# A minibinder on a HEAT-repeat protein

The target was a HEAT-repeat-containing lyase from Enterobacteriaceae, possibly just one domain of it, and the starting design was a 69-residue minibinder. Nothing here was measured: all structures and binding effects were computational predictions.

Target sequence: MIKSTNVRRATAFAISVINDKATIPLLINLLKDPNGDVRNWAAFAININKYDNSDIRDCFVEMLQDKNEEVRIEAIIGLSYRKDKRVLSVLCDELKKNTVYDDIIEAAGELGDKTLLPVLDTMLYKFDDNEIITSAIDKLKRS

Starting design: MLRAGLGKDEKLTKEELEKALEIIKPYVSPENYKRLKTVLYVLFETGDKEANFEAIKEIAEALKEGKEN

Modelled complex:
């Protein structure tokens, strides 16, 4: 393992700016880094470049319980866009919170699981008819 | 809203990025390595890199297509 956390973080950042599937093994190692910023950058790099395989998805599932909130959010987004329903319970729990990030609401629409409709309907009533919530509901109804 | 943590207090030195490039080199094609180096050195000449992540991504895509203009 490279000893400098800043070098590991720089590695994850630098990889994010190019699309090259040969970097996937390095990114998977960085998803397991002891530092939350390194894990967050690695997850972001995987998501922005749309890499996908079973190892990536399995890592993201474990990261749903990550102590770093930013890492948890990136994992939720990543699994939802890949239609991996293992995210469903965590995503539902996030949607029930008093404050919900727009990215989480968008992820609900992307996951495409209609069991999320009741919680999204409740959110529409709870939050001033937010267009992001309406868009997610519309996506689910069309699926 | 909160694709959070990107660009916070992450000030990287030129030496740290050069070491990262050495780590990355065996994992990328020579063509992508040259593009990556070009993007990163442009970033260091311009200063604030993290406020401009979207612009960085656009520059990288332009270099991948071979366009500079």
């Amino acid at each position: 393992m490279i000893k400098s956390t800043n070098v590991r973080r720089a590695t994850a950042f630098a990889i994010s700016v190019i699309n090259d599937k040969a970097t996937i093994p390095l990114l998977i190692n960085l998803l397991k880094d002891p530092n939350g910023d390194v894990r967050n950058w690695a997850a972001f790099a995987i998501n922005i470049n749309k890499y996908d395989n079973s190892d990536i998805r399995d890592c993201f599932v474990e990261m749903l319980q990550d102590k770093n909130e930013e890492v948890r959010i990136e994992a939720i987004i990543g699994l939802s866009y890949r239609k991996d329903k293992r995210v469903l319970s965590v995503l539902c729990d996030e949607l029930k919170k008093n404050t919900v990030y727009d990215d989480i609401i968008e992820a609900a629409g992307e996951l495409g699981d209609k069991t999320l409709l009741p919680v999204l309907d409740t959110m529409l009533y709870k939050f001033d008819d937010n267009e992001i919530i309406t868009s997610a509901i519309d996506k689910l109804k069309r699926s | 809203m909160l694709r959070a943590g990107l660009g916070k207090d992450e000030k990287l030195t030129k030496e740290e990025l050069e070491k990262a490039l050495e780590i990355i080199k065996p994992y990328v094609s020579p063509e992508n390595y040259k593009r990556l180096k070009t993007v990163l050195y442009v970033l260091f000449e311009t200063g604030d890199k993290e406020a401009n992540f979207e612009a960085i991504k656009e520059i990288a895509e332009a270099l991948k297509e071979g366009k500079e203009n």

The binder's opening loop lay across target W41, F44 and Y101. Its first helix ran along the target's N-terminal region, while its second and third helices covered target F13 through I18. Each mutant was compared with the working design, the best one up to that point.

## The opening loop and helical face

The first mutant changed M to R at position 1, which had rested against target D102, and I to N at position 24, which had touched target T11 and I15. It ranked far worse and could not be placed reliably on the target. Putting a polar amide against I15 may have hurt, but the mutations were not tested separately.

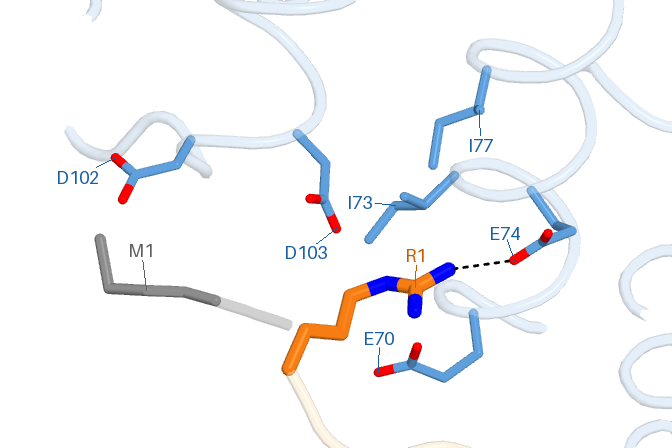
M to R at position 1 near target E74, D102 and D103, with the old side chain gray, the new one orange and target residues blue. These views use one predicted model apiece and draw its polar contacts as dashes; a bond that most other predictions lack is treated as absent in the text.

Next came L to V at position 2, beside target Y101, and I to E at position 23, against target I2. This mutant was expected to be a weaker binder. Its placement was uncertain, leaving no contacts to interpret.

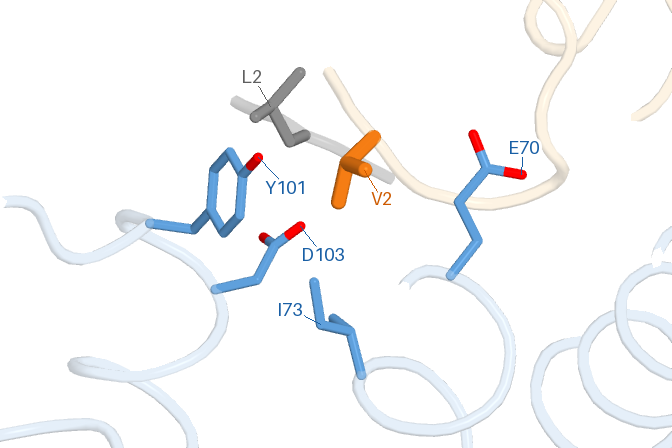
L to V at position 2, near target I73 and Y101.

L to V at position 2 was then tried alone, again shortening the side chain on target Y101. The ranking was essentially unchanged, and the mutation was not kept. Valine still reached Y101 and also met target I73. The previous loss therefore probably came from position 23, where a charge had replaced a hydrophobic contact.

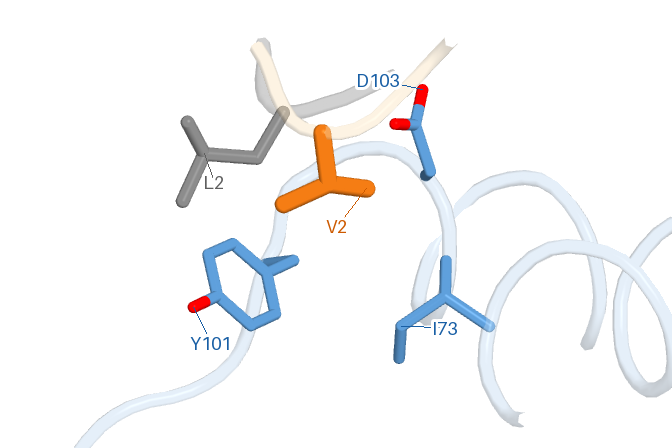
L to V at position 2 alone, with target I73, Y101 and D103.

Another mutant paired E to W at position 16 with N to Y at position 32. Binder E16 had hydrogen-bonded to target N6 and leaned on V7, while binder N32 had hydrogen-bonded to target D20. It was expected to be a much weaker binder. No dependable pose emerged, and either bulky ring could have disrupted a polar contact.

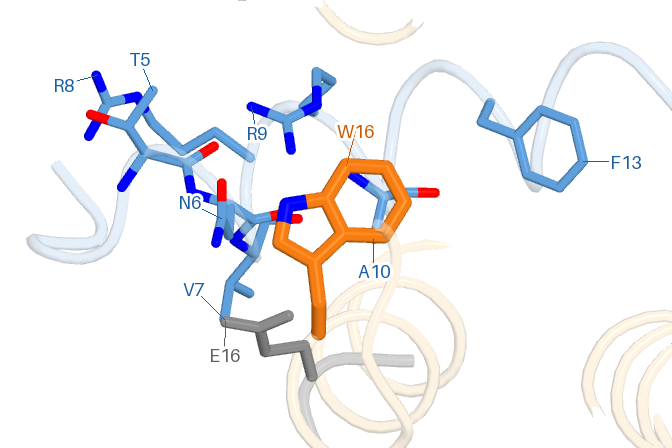
E to W at position 16 near target N6 and V7, with the mutant laid onto the earlier pose.

R to K at position 3 came with A to L at position 20 and L to I at position 43. Binder R3 had touched target F44 and I77 and formed a salt bridge with E74. Binder A20 had nestled against target A10 and T11, and binder L43 against target F13. The combination ranked worse, with no convincing pose. Crowding at position 20 was one possible explanation.

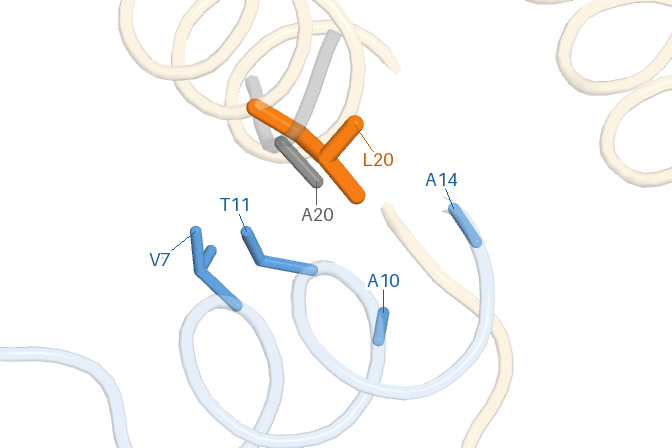
A to L at position 20, facing target A10 and T11.

K to Y at position 64 altered a residue that only grazed target N19. Predicted binding stayed about level, and the lysine was retained. Tyrosine found no lasting contact, suggesting that this position lay outside the useful interface.

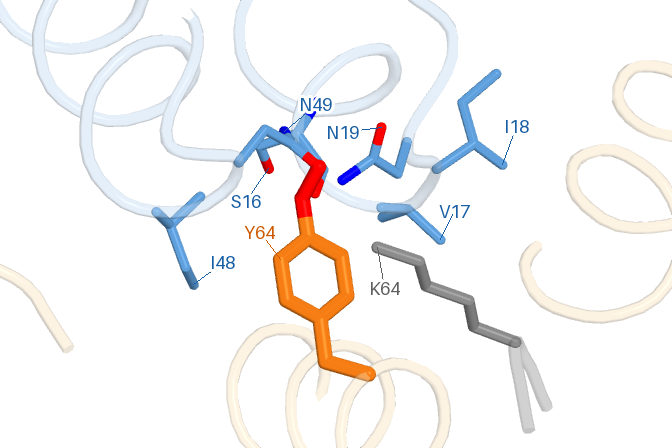
K to Y at position 64 near target N19, with the old binder laid onto the new pose.

The next mutant combined S to D at position 29, L to Y at position 36 and L to M at position 43. The backbone of binder S29 had hydrogen-bonded to target D20, binder L36 had covered target A14, V17 and I18, and binder L43 had touched target F13. It ranked far worse, and its pose was unreliable. Repulsion from D20 or crowding by tyrosine could have contributed.

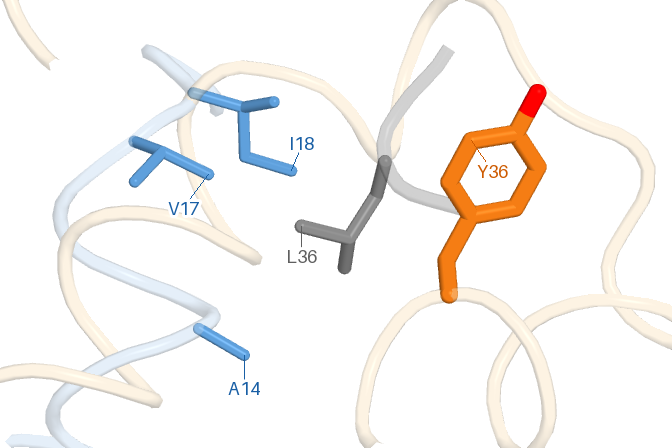
L to Y at position 36 beside target A14, V17 and I18, with the mutant laid onto the earlier pose.

## Around target F13 and W41

E to F at position 10 replaced a glutamate lying close to the similarly charged target D37. The mutant was expected to be a stronger binder and became the working design. Phenylalanine settled against target R9 and F13, while binder A4 gained contacts with target W41 and F44. The mutation probably both relieved repulsion and buried hydrophobic surface.

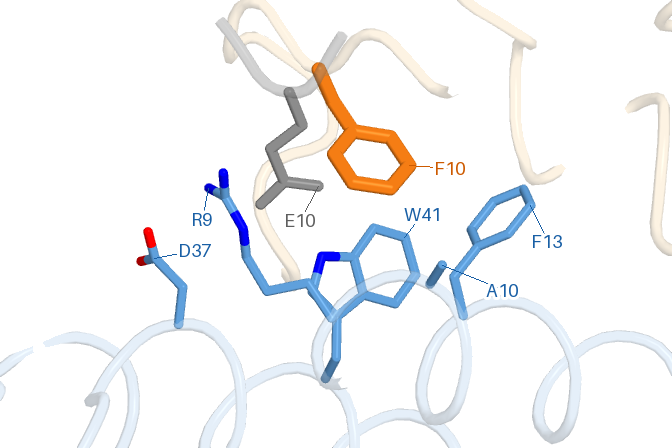
E to F at position 10, among target R9, F13 and D37.

L to K at position 6, which now only brushed target W41, was paired with N to A at position 52, which had no persistent target contact. This mutant ranked better, and both mutations were carried forward. Binder K6 lay along target W41 and F44, hydrogen-bonded to N40 and formed a salt bridge with E74. Binder A52 touched target F13. Lysine's long hydrocarbon stem and charged tip seemed suited to that mixed surface, although either mutation could have driven the gain.

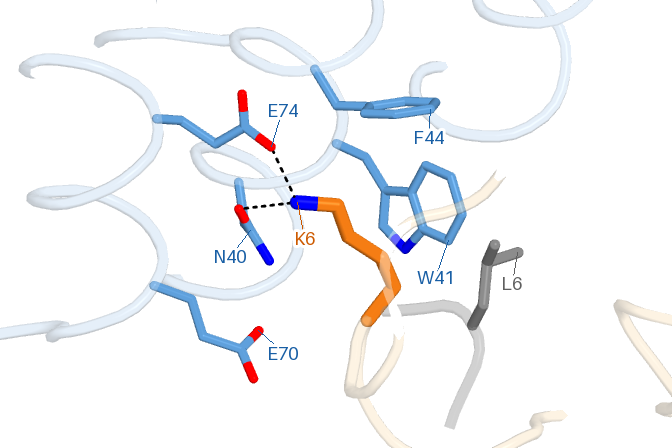
L to K at position 6 near target N40, W41, F44 and E74, with the old binder laid onto the new pose.

L to V at position 2 returned alongside L to A at position 17 and V to L at position 39. By then binder L2 rested on target W41 and F44, binder L17 had no stable target contact, and binder V39 touched target F13 and A14. The result was expected to be a stronger binder and took over as the working design. Neither V2 nor A17 held a target contact, whereas L39 extended its reach to target V17. Fuller packing there was a plausible explanation, but was never isolated.

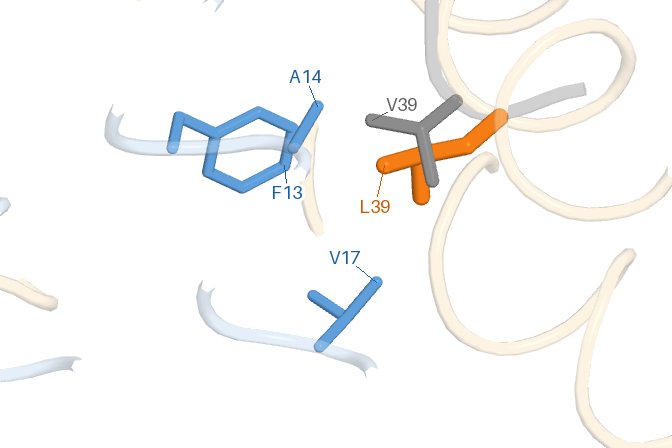
V to L at position 39, against target F13, A14 and V17.

## Near target N6 and I18

E to V at position 16 changed the residue that hydrogen-bonded to target N6 and touched N6 and V7. The mutant ranked far worse. Valine preserved the packing but lost the hydrogen bond, and the backbone bond from binder K11 to target N6 also disappeared. Hydrophobic contact apparently could not replace this polar anchoring.

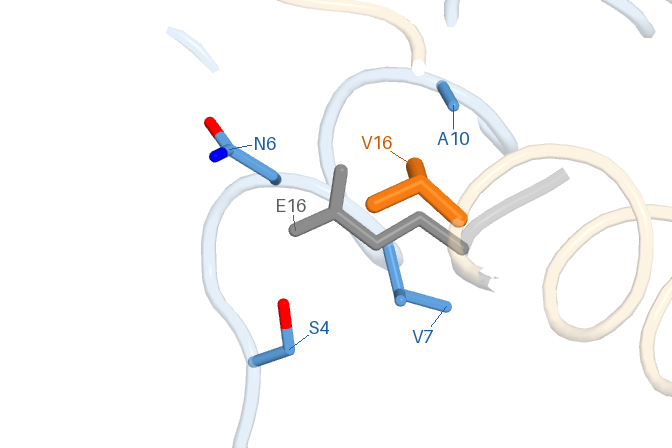
E to V at position 16, beside target N6 and V7.

V to L at position 28 lengthened a loop residue resting on target I18. The prediction was for a much weaker binder, with no trustworthy pose. The loop may have lacked room for the extra carbon, or needed valine's branching near the backbone.

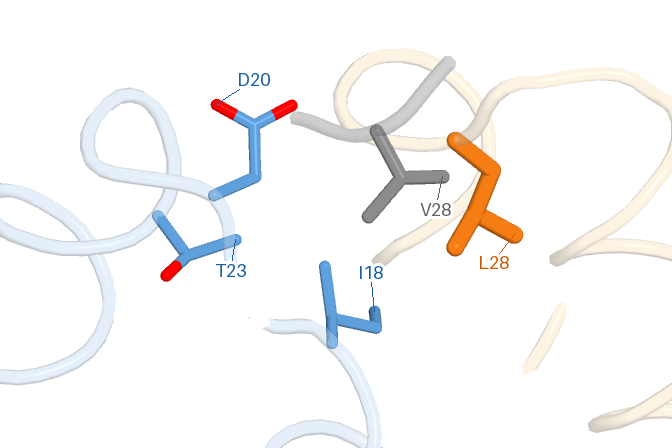
V to L at position 28, near target I18, D20 and T23.

## The central patch and its edges

K to E at position 49 reversed the charge of a residue lying on target F13 and W41. It ranked worse. Glutamate kept those contacts, although binder L40 lost touch with target F13. A positive charge may have suited the electron-rich aromatic rings better than a negative one.

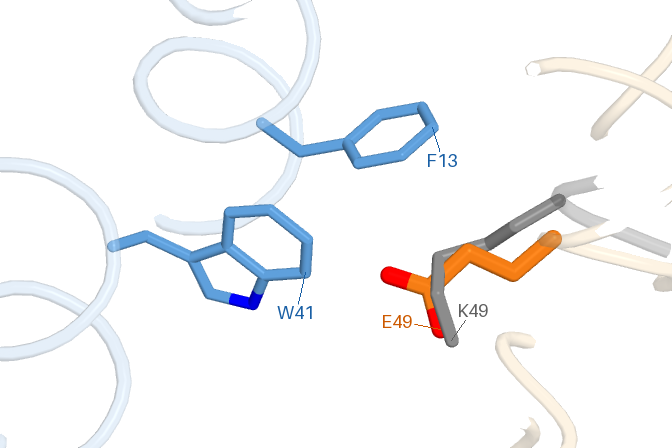
K to E at position 49, beside target F13 and W41.

L to Y at position 39 put a ring where leucine had covered target F13, A14 and V17. A weaker binder was predicted. Tyrosine reached the same residues, but neighboring binder L40 lost its contact with target F13. With valine, leucine and tyrosine compared, a medium-sized side chain seemed to fit best.

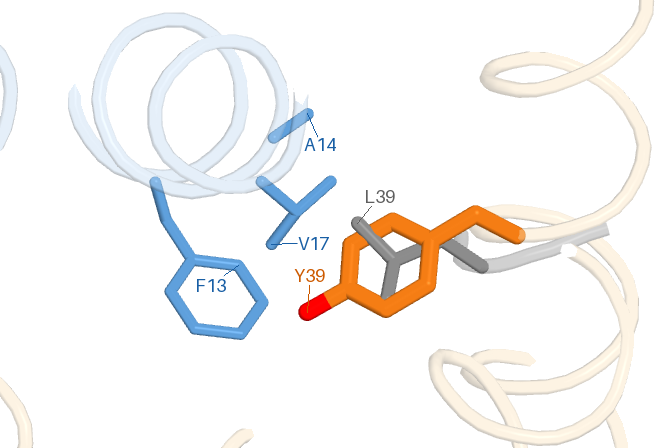
L to Y at position 39, against target F13, A14 and V17.

G to N at position 5 was combined with F to M at position 10 and K to E at position 49. Binder G5 had skimmed target W41, binder F10 had covered target R9, A10 and F13, and binder K49 had touched target F13 and W41. This mutant ranked worse. Methionine preserved phenylalanine's contacts, while N5 and E49 made no consistent ones. Because the mutation at position 49 had already hurt alone, methionine could not be blamed.

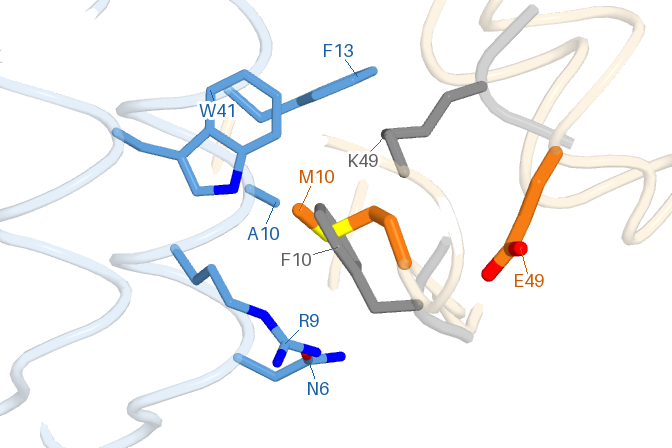
F to M at position 10 and K to E at position 49, around target R9, A10, F13 and W41.

L to K at position 40 introduced a charge where leucine had sat against target F13 and A14. It was expected to be a far weaker binder and had no well-defined pose. Burying a charge on this hydrophobic patch was probably costly.

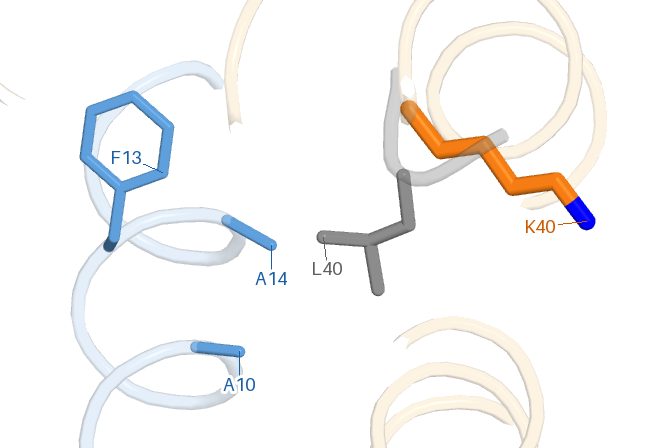
L to K at position 40, near target A10, F13 and A14.

F to K at position 10 replaced the ring covering target R9, A10 and F13. The mutant ranked much worse. Lysine kept only the R9 contact, bringing positive charges together. Both charged residues seen here had met a like charge, suggesting that the site favored a neutral, hydrophobic occupant.

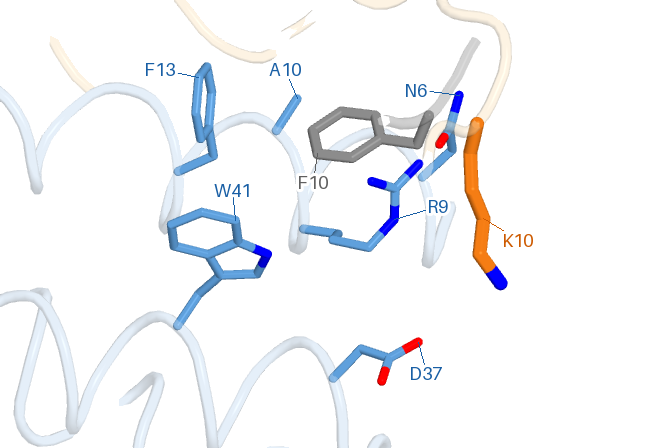
F to K at position 10, among target R9, F13 and D37.

N to V at position 32 altered a residue that touched target I18 and hydrogen-bonded to D20. A much weaker binder was expected. Valine still touched I18, but the hydrogen bond vanished, as did the one between binder S29's backbone and target D20. Asparagine had probably helped hold this edge in place.

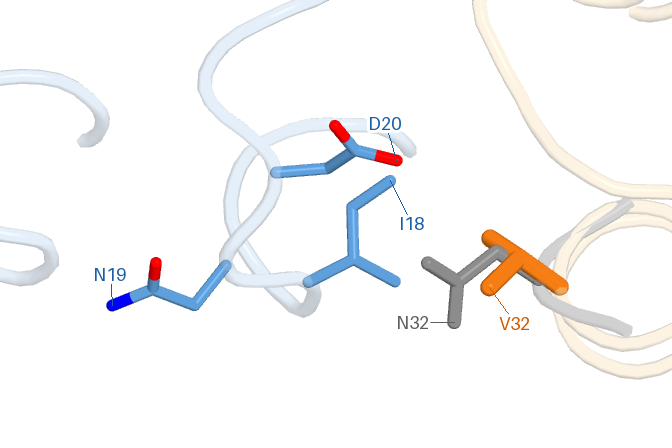
N to V at position 32, beside target I18 and D20.

## The whole interface

The best design carried L to V at position 2, L to K at position 6, E to F at position 10, L to A at position 17, V to L at position 39 and N to A at position 52. It ranked far better than the start, with a confidently predicted interface. In that model, binder K6 retained only its contact with target F44.

Final design: MVRAGKGKDFKLTKEEAEKALEIIKPYVSPENYKRLKTLLYVLFETGDKEAAFEAIKEIAEALKEGKEN

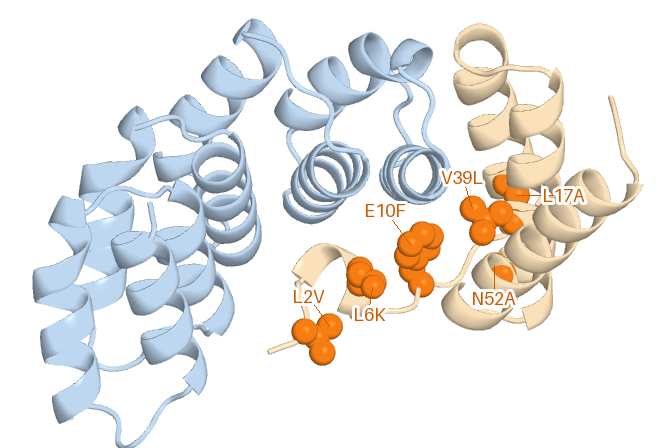
The final complex, with the target pale blue, the binder pale orange and side chains that differ from the start as orange spheres.

The predictions favored hydrophobic cover over target A10 through I18, centered on F13, with phenylalanine at binder position 10, leucines at 39 and 40, and a compact valine at 28. They also favored hydrogen-bonding side chains at either edge, binder E16 for target N6 and binder N32 for target D20, along with lysine at position 49 beside target F13 and W41. Support for binder R3, K6, I23, I24, L36 and L43 was less direct, coming from contacts and combined mutants.

The changes to avoid, by these predictions, were charges at binder positions 10 and 40, a negative charge at 49, extra bulk at 28 or beyond leucine at 39, and trading either edge's hydrogen bond for hydrophobic packing alone.